# Antibody edits against a topoisomerase C-terminal repeat-containing protein

The target is a topoisomerase C-terminal repeat-containing protein from Bacilli: MGSCPLCGQAVVDRKKFYGCQGYQTGCKFTLPKTLLGKKLSSAVVKKLLSGKESGLLKGFVSKKGKRFDARLRLENGSIAFTFPEGAAKREKT

The starting antibody Fv, numbered sequentially along each chain, is: VH: QVQLVQSGAEVQKPGASVKVSCKASGYTFTDYAINWVRQATGQGLEWMGWMNPKLGTTGYAQKFQGRVTLTRNTSISTAYMELTSLRSEDTAVYYCATDIPDMDYPPRGFQYWGQGTLVTVSS VL: DIQLTQSPSSLSASVGDSVTITCRASQWIYNGLAWYQQRPGKVPEVLIYAASFLASGVPSRFSGSGSGTDFTLTISSLQPEDVATYYCQKYYGLTTTFGQGTRLEIK

Folding the sequences together gives this model.
Amino acid sequence: MGSCPLCGQAVVDRKKFYGCQGYQTGCKFTLPKTLLGKKLSSAVVKKLLSGKESGLLKGFVSKKGKRFDARLRLENGSIAFTFPEGAAKREKT
Amino acid sequence: QVQLVQSGAEVQKPGASVKVSCKASGYTFTDYAINWVRQATGQGLEWMGWMNPKLGTTGYAQKFQGRVTLTRNTSISTAYMELTSLRSEDTAVYYCATDIPDMDYPPRGFQYWGQGTLVTVSS
Amino acid sequence: DIQLTQSPSSLSASVGDSVTITCRASQWIYNGLAWYQQRPGKVPEVLIYAASFLASGVPSRFSGSGSGTDFTLTISSLQPEDVATYYCQKYYGLTTTFGQGTRLEIK
């Protein structure tokens, strides 16, 4: 999948999640296969792990049930959202 | 049956060092990290660091960088925690703990804990 | 390091009550969060892992929910043996952090 942003080891495709190869021995970096109702493709995950922002992803559902669109990025090993230009929607990450 | 058995209580003076042992059995010692956690009387749990027994590599909590050293002896399946420059604030129960995850499923937190080792720092 | 804040710090409830304890992380930790029970004089024990999965042998009156930054432990039908301090733990990433704990008493 790519390099772990926290430790540099390989990130692997596991049955229920994407996880760092050092999972059992120290690094618990993981990414979900589905985020806020949207399945994350392997292409999106590879892009995030390369340090790049994803393309615009449509159809996220917030915890309050509101639909929104956003790009994804990793910030210090955590998923963060970037909202479309001219639409100042601020959701917690 | 997984067990972590720790060395006995210690009394130390300020400025000294202490080394606590944790002997593992019932699983493959080198496959899973050993974590160290302390708890002062009436206080919360405080994570100190992890150690990879296969490689001897470590990760420490920022608070303990420079004072804690985590090591192991793989031939006897034993982990060690050494804390230097002791102060009265270091008086606590020290635990070793481990998670033994199935790699297809999420980690389960620290499933197995040692019995704890009381370290008392007094003049 | 990621900070965890538990609420409340202590609470008192009656047998049969339902109680809720919250844990908030200073940044996104996915579901890399566990809940522990520490009974007086005992070592901590895992109740809930991965935010919502019940650990083996733990009564079903314990449940967990949440993801990302906001997490909840619920104890339904409180029993006398539930007197303990409860901790959340973040294990997502390279380091571990514990919440400050919630002391539960039975009145």

All structures and binding changes here are computed predictions, not measurements.

## Mutant 1

Q: Heavy-chain W50, in CDR-H2, rests against target G26. What does W to Y at position 50 do?

A: Predicted binding is unchanged, so the starting design remains the reference, the best design so far and the basis for the next mutant. Tyrosine also lies against G26, suggesting that either ring can cover this patch.

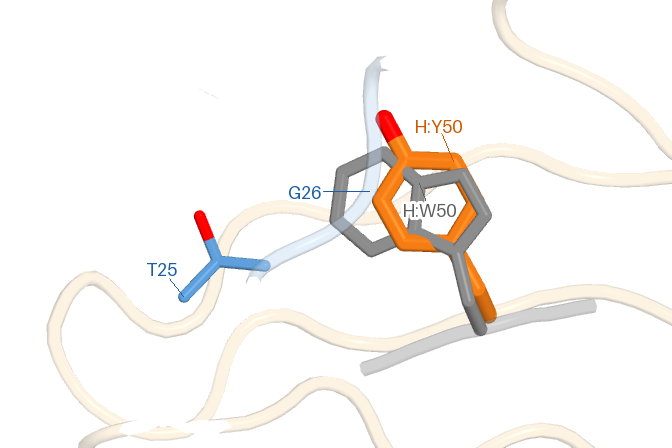
Heavy-chain W to Y at position 50 near target T25 and G26, with the old side chain gray, the new one orange and target residues blue. In every panel, a dashed line is a polar contact in that particular model; the discussion ignores those that don't recur across predictions.

## Mutant 2

Q: Heavy-chain Y32, in CDR-H1, leans on target Q24. How does Y to N at position 32 fare?

A: The edit is predicted to be harmless, and the reference stays. Asparagine hydrogen-bonds to Q24, which may make up for the lost ring contact.

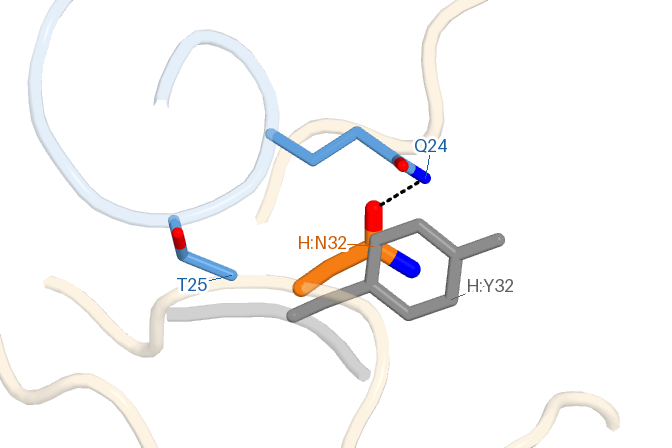
Heavy-chain Y to N at position 32, with target Q24 and T25.

## Mutant 3

Q: Light-chain G93, in CDR-L3, shares a backbone-to-backbone hydrogen bond with target K28. What follows from G to E at position 93?

A: Predicted binding is reduced, and the edit is dropped. The mutant cannot be placed reliably on the target. Possibly the close approach of the two backbones needs glycine's small size or flexibility.

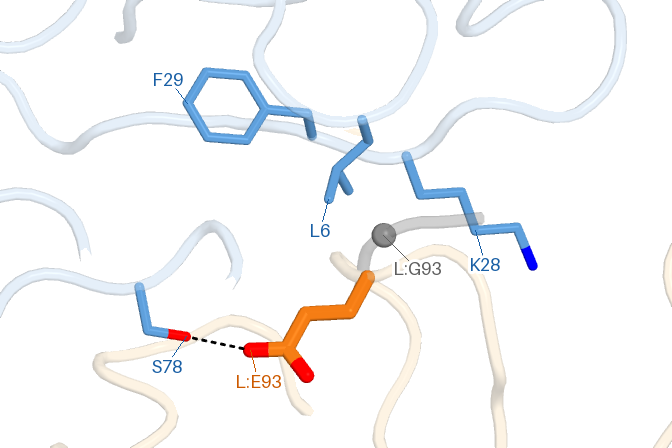
Light-chain G to E at position 93, with target L6, K28, F29 and S78.

## Mutant 4

Q: Heavy-chain P107, in CDR-H3, contacts target Y23 and K28, while light-chain Y91, in CDR-L3, only grazes K28. What happens with P to F at position 107 plus Y to D at position 91?

A: The pair is predicted to strengthen binding greatly, and this mutant becomes the reference. D91 settles against K28, while F107 only brushes it. Heavy-chain P106 gains contact with target Y23 and a backbone hydrogen bond to K28, and light-chain W28 reaches target L31. Heavy-chain M103 loses its packing against target Y23 and Q24, as does heavy-chain D104 against target K15. An acid beside the lysine and a resettled CDR-H3 could both help, but this mutant cannot separate the edits.

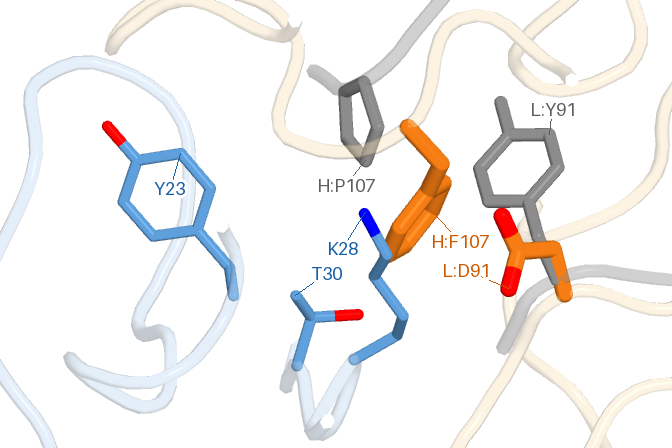
Heavy-chain P to F at position 107 and light-chain Y to D at position 91, with target Y23, K28 and T30.

## Mutant 5

Q: Heavy-chain P101, in CDR-H3, sits against target Y23 and Q24. What does P to S at position 101 do?

A: Predicted binding is about the same, and proline stays. Serine keeps only the Y23 contact, and heavy-chain P106 loses its hydrogen bond to target K28. Neighbours may compensate: heavy-chain D102 meets Q24, and heavy-chain M103 meets target G19 and Y23.

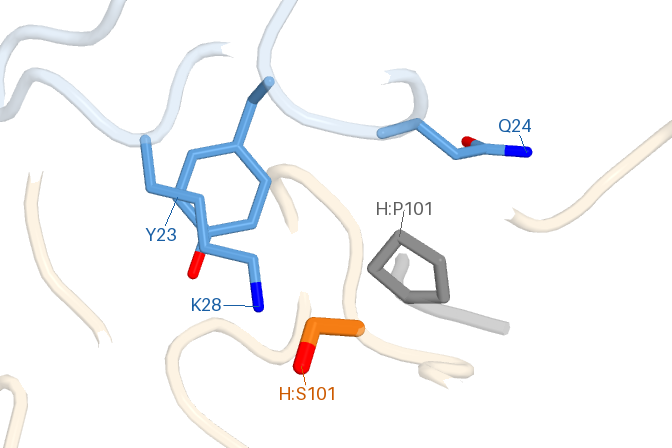
Heavy-chain P to S at position 101, with target Y23, Q24 and K28.

## Mutant 6

Q: Heavy-chain D99, in CDR-H3, forms a salt bridge with target K28. How does D to Y at position 99 fare?

A: Predicted binding is improved, and the edit joins the reference. Tyrosine lies against target Q24 and K28 and hydrogen-bonds to the target backbone at Y23, Q24 and G26. Light-chain D91 takes over the salt bridge. The likely benefit is that the ring adds contacts while the lysine still has a charged partner.

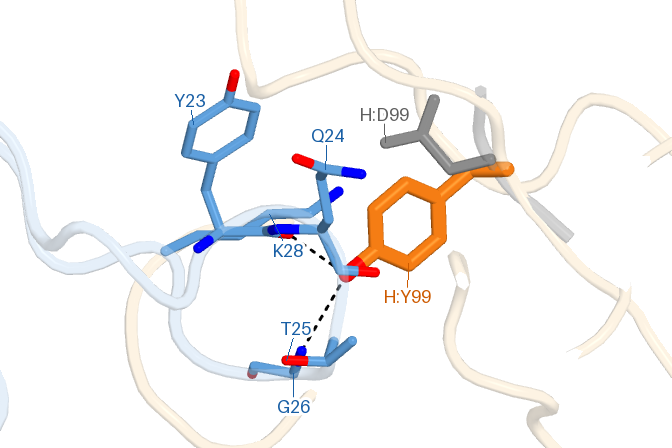
Heavy-chain D to Y at position 99, with target Y23, Q24, G26 and K28.

## Mutant 7

Q: Heavy-chain P101 still contacts target Y23 and Q24. What about P to L at position 101?

A: This is predicted to be harmless, and the reference is retained. Leucine touches both residues, though heavy-chain Y99 loses its hydrogen bond to the Y23 backbone. Another nonpolar side chain apparently serves about as well.

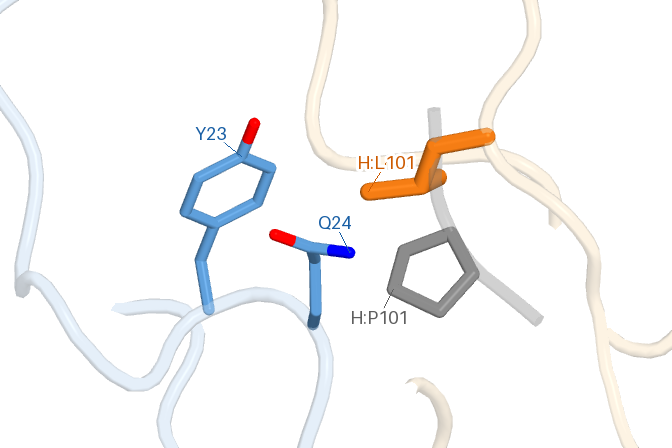
Heavy-chain P to L at position 101, with target Y23 and Q24.

## Mutant 8

Q: Light-chain W28, in CDR-L1, lies across target L31, P32, S78 and I79, with a backbone hydrogen bond to S78. What does W to S at position 28 do?

A: It is predicted to weaken binding sharply, so tryptophan stays. No dependable bound arrangement emerges. Serine is probably too small and polar to cover these largely nonpolar strand residues.

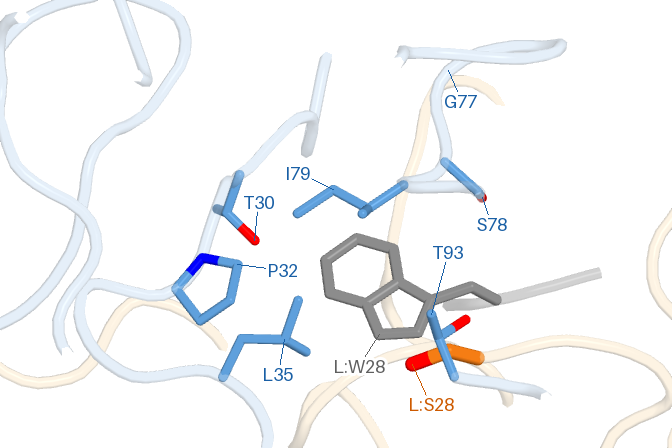
Light-chain W to S at position 28, with target P32, L35, S78 and I79.

## Mutant 9

Q: Light-chain Y92, in CDR-L3, presses against target F29 and T30 and hydrogen-bonds to the target backbone at T30 and G77. How does Y to N at position 92 fare?

A: Predicted binding is greatly reduced, and the edit is set aside. The new contacts are uncertain. Asparagine can form hydrogen bonds, but likely lacks the reach and flat surface to span both target segments.

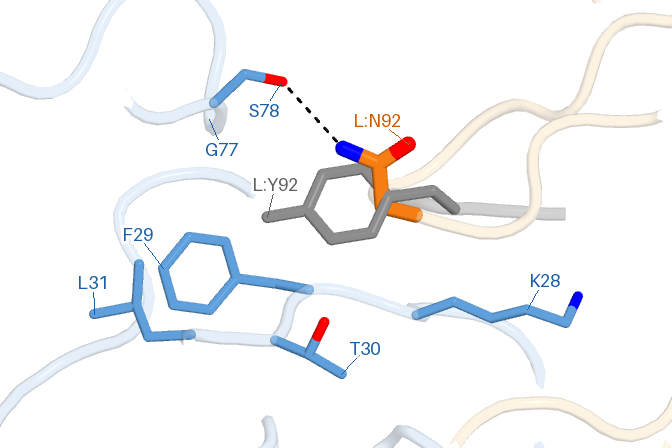
Light-chain Y to N at position 92, with target F29, T30 and G77.

## Mutant 10

Q: Light-chain W28 covers target L31, P32, S78 and I79. What comes of W to Y at position 28?

A: The edit is predicted to be very harmful and is not kept. Tyrosine merely skims S78. Light-chain Y30 also loses contact with target T30, and heavy-chain P106 its hydrogen bond to target K28. Being aromatic seems insufficient here without tryptophan's broad double ring.

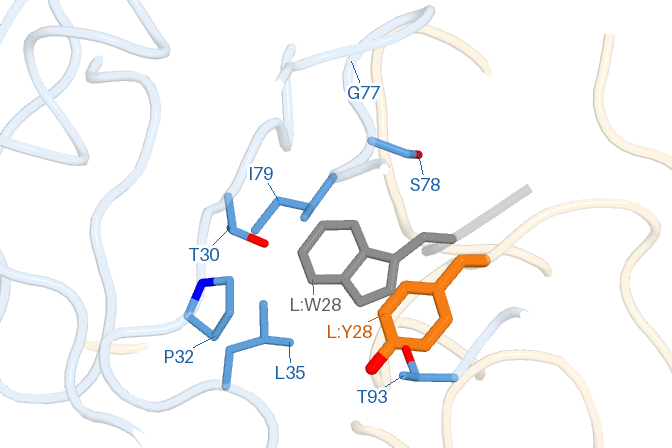
Light-chain W to Y at position 28, with target T30, P32, S78 and I79.

## Mutant 11

Q: Light-chain W28 covers that same patch, and light-chain G93 bonds to the backbone of target K28. What happens with W to S at position 28 plus G to Y at position 93?

A: Predicted binding is much reduced, and neither edit is carried forward. The model finds no trustworthy placement. The serine edit alone causes a large predicted loss, so the tyrosine's share is unknown.

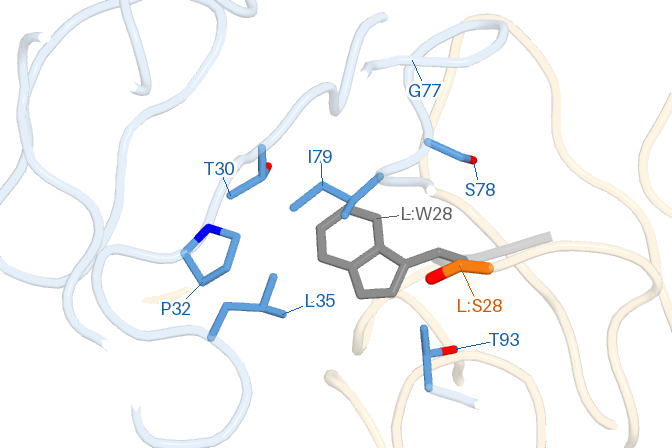
Light-chain W to S at position 28, with the mutant laid onto the reference's pose beside target P32, S78 and I79.

## Mutant 12

Q: In the reference, heavy-chain Y105 of CDR-H3 makes only glancing contact with target K16. What does Y to E at position 105 do?

A: It is predicted to be helpful, giving a new reference. Glutamate just brushes target F17, while heavy-chain M103 gains contact with target R14 and a backbone hydrogen bond to target Y23. A negative charge may suit the positive target stretch of R14, K15 and K16 even without a salt bridge.

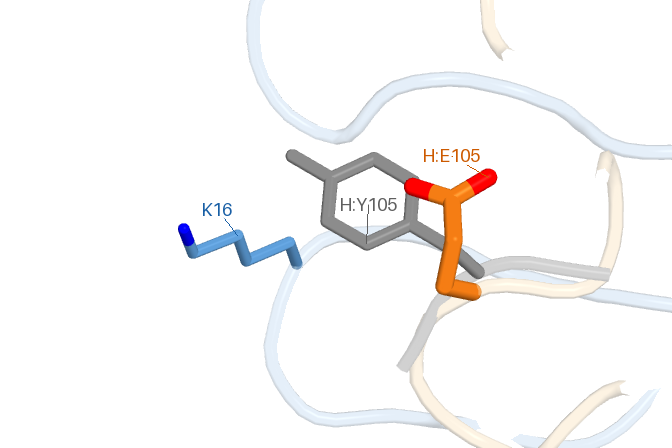
Heavy-chain Y to E at position 105, with target K16.

## Mutant 13

Q: Heavy-chain P101 rests on target Y23 and Q24 in this reference too. How does P to Q at position 101 fare?

A: It is predicted to weaken binding greatly, and proline stays. A backbone hydrogen bond to Q24 replaces the packing. Heavy-chain P106 parts from target F17 and Y23, and heavy-chain M103 loses its bond to Y23. Gains elsewhere, including a salt bridge from heavy-chain E105 to target K16, do not compensate. Serine and leucine are tolerated in earlier references, so either a long polar side chain fits poorly or the loop is now more sensitive.

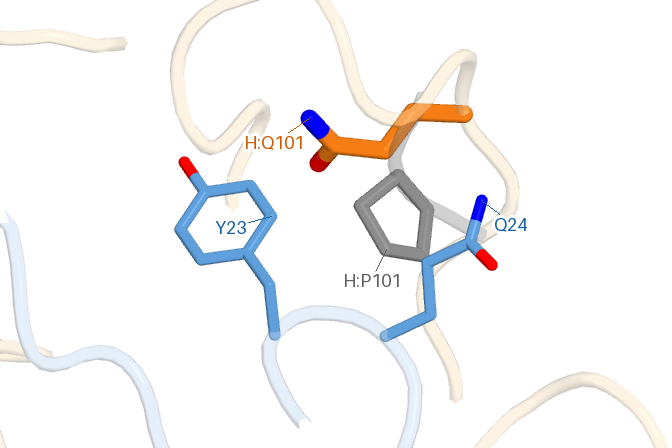
Heavy-chain P to Q at position 101, with target Y23 and Q24.

## Mutant 14

Q: Heavy-chain E105 lightly touches target F17. What follows from E to K at position 105?

A: Predicted binding is sharply reduced, so glutamate remains. Lysine finds no lasting contact, and so small a change in contacts hardly explains the loss. Repulsion from target R14, K15 and K16 would fit the order here: acidic first, then neutral tyrosine, with lysine apparently last.

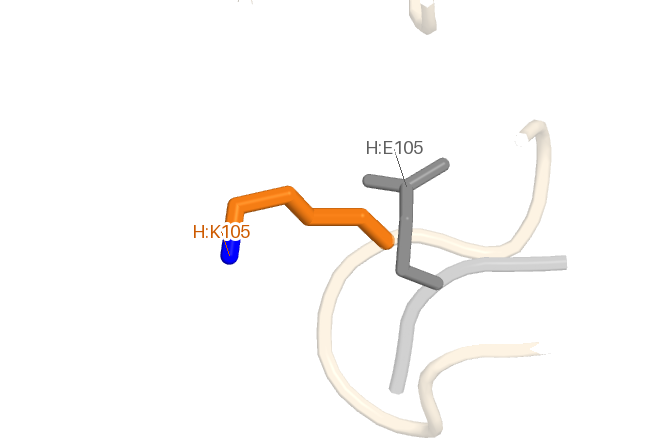
Heavy-chain E to K at position 105, with no target residue near enough to be drawn.

## Mutant 15

Q: Light-chain W28 still spans target L31, P32, S78 and I79. What about W to G at position 28?

A: This is predicted to be very harmful, and the reference stands. Glycine has no stable hold on the target, light-chain Y30 comes away from target T30, and heavy-chain M103 loses its bond to target Y23. As with serine and tyrosine, the missing tryptophan surface is the likely cause.

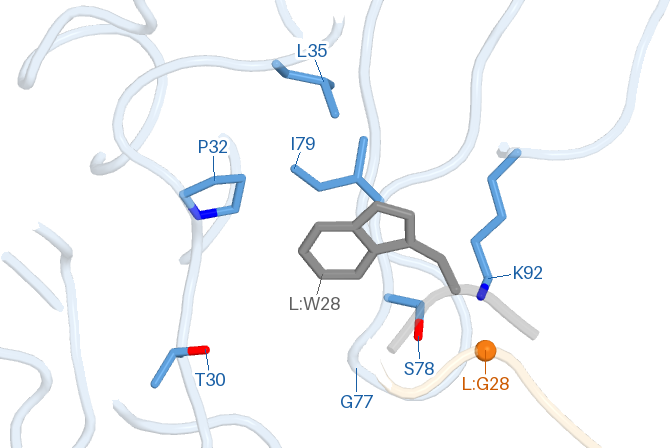
Light-chain W to G at position 28, with target T30, P32, S78 and I79.

## Mutant 16

Q: Heavy-chain F107 now lies against target K28 and T30. What does F to P at position 107, restoring the starting residue, do?

A: It is predicted to weaken binding greatly, so phenylalanine is kept. Proline contacts target Y23 and K28, but heavy-chain P106 leaves target F17 and Y23, and heavy-chain M103 loses its bond to Y23. Heavy-chain E105 again gains a salt bridge to target K16 without rescuing the mutant. F107 thus matters on its own in this reference, perhaps by seating the loop.

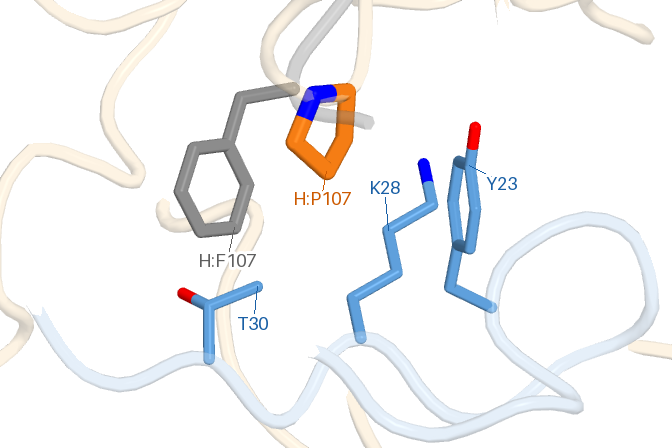
Heavy-chain F to P at position 107, with target Y23, K28 and T30.

## Mutant 17

Q: Heavy-chain D104, in CDR-H3, skims target R14, K15 and F17. How does D to Q at position 104 fare?

A: Predicted binding is unchanged, and the edit is not adopted. Glutamine grazes target K15, K16 and F17, and heavy-chain Y99 regains a hydrogen bond to the backbone of target G26. Charge seems to matter less here than at position 105.

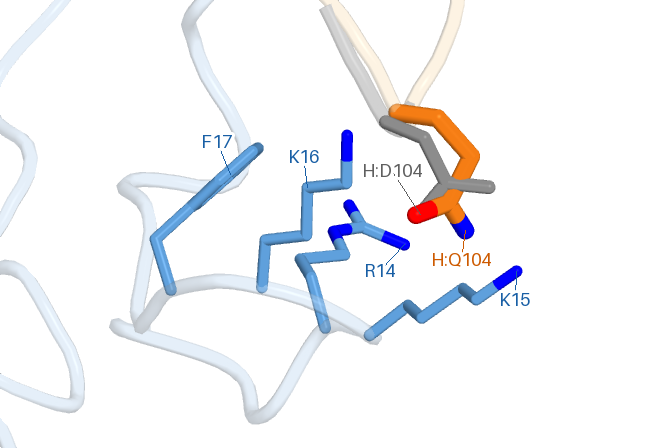
Heavy-chain D to Q at position 104, with target R14, K15, K16 and F17.

## What the target wants from a binder

The best design is mutant 12, with a confidently modelled interface and predicted binding far stronger than the start's. It carries heavy-chain Y99, E105 and F107 and light-chain D91: VH: QVQLVQSGAEVQKPGASVKVSCKASGYTFTDYAINWVRQATGQGLEWMGWMNPKLGTTGYAQKFQGRVTLTRNTSISTAYMELTSLRSEDTAVYYCATYIPDMDEPFRGFQYWGQGTLVTVSS VL: DIQLTQSPSSLSASVGDSVTITCRASQWIYNGLAWYQQRPGKVPEVLIYAASFLASGVPSRFSGSGSGTDFTLTISSLQPEDVATYYCQKDYGLTTTFGQGTRLEIK

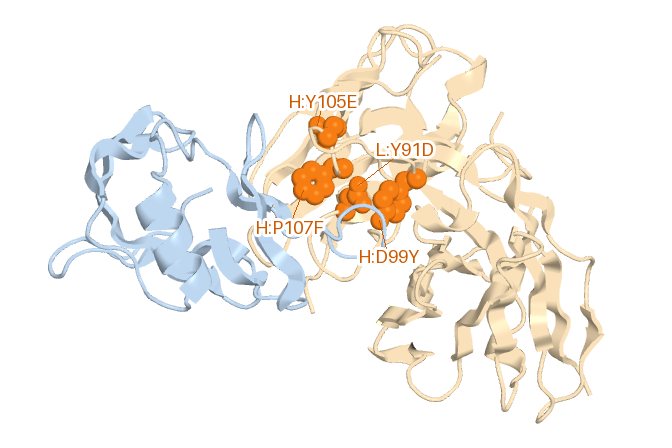
The whole final complex, with the target pale blue, the binder pale orange and side chains that differ from the start as orange spheres.

The predictions favor large aromatics at two light-chain positions: tryptophan at 28, over target L31, P32, S78 and I79, and tyrosine at 92, between target F29, T30 and G77. They also favor glycine at light-chain 93, where the backbones meet.

Around target K28, they favor the rings of heavy-chain Y99 and F107, with Y99 also bonding to the target backbone. Light-chain D91 supplies the opposite charge, though it is never tested alone. An acid is preferred at heavy-chain 105, near the target's basic stretch.

Heavy-chain 32, 50 and 104 tolerate the edits tried, and heavy-chain 101 accepts serine or leucine in earlier references. The predictions argue against shrinking light-chain 28 or 92, glutamate at light-chain 93, and glutamine at 101, lysine at 105 or proline at 107 in the heavy chain.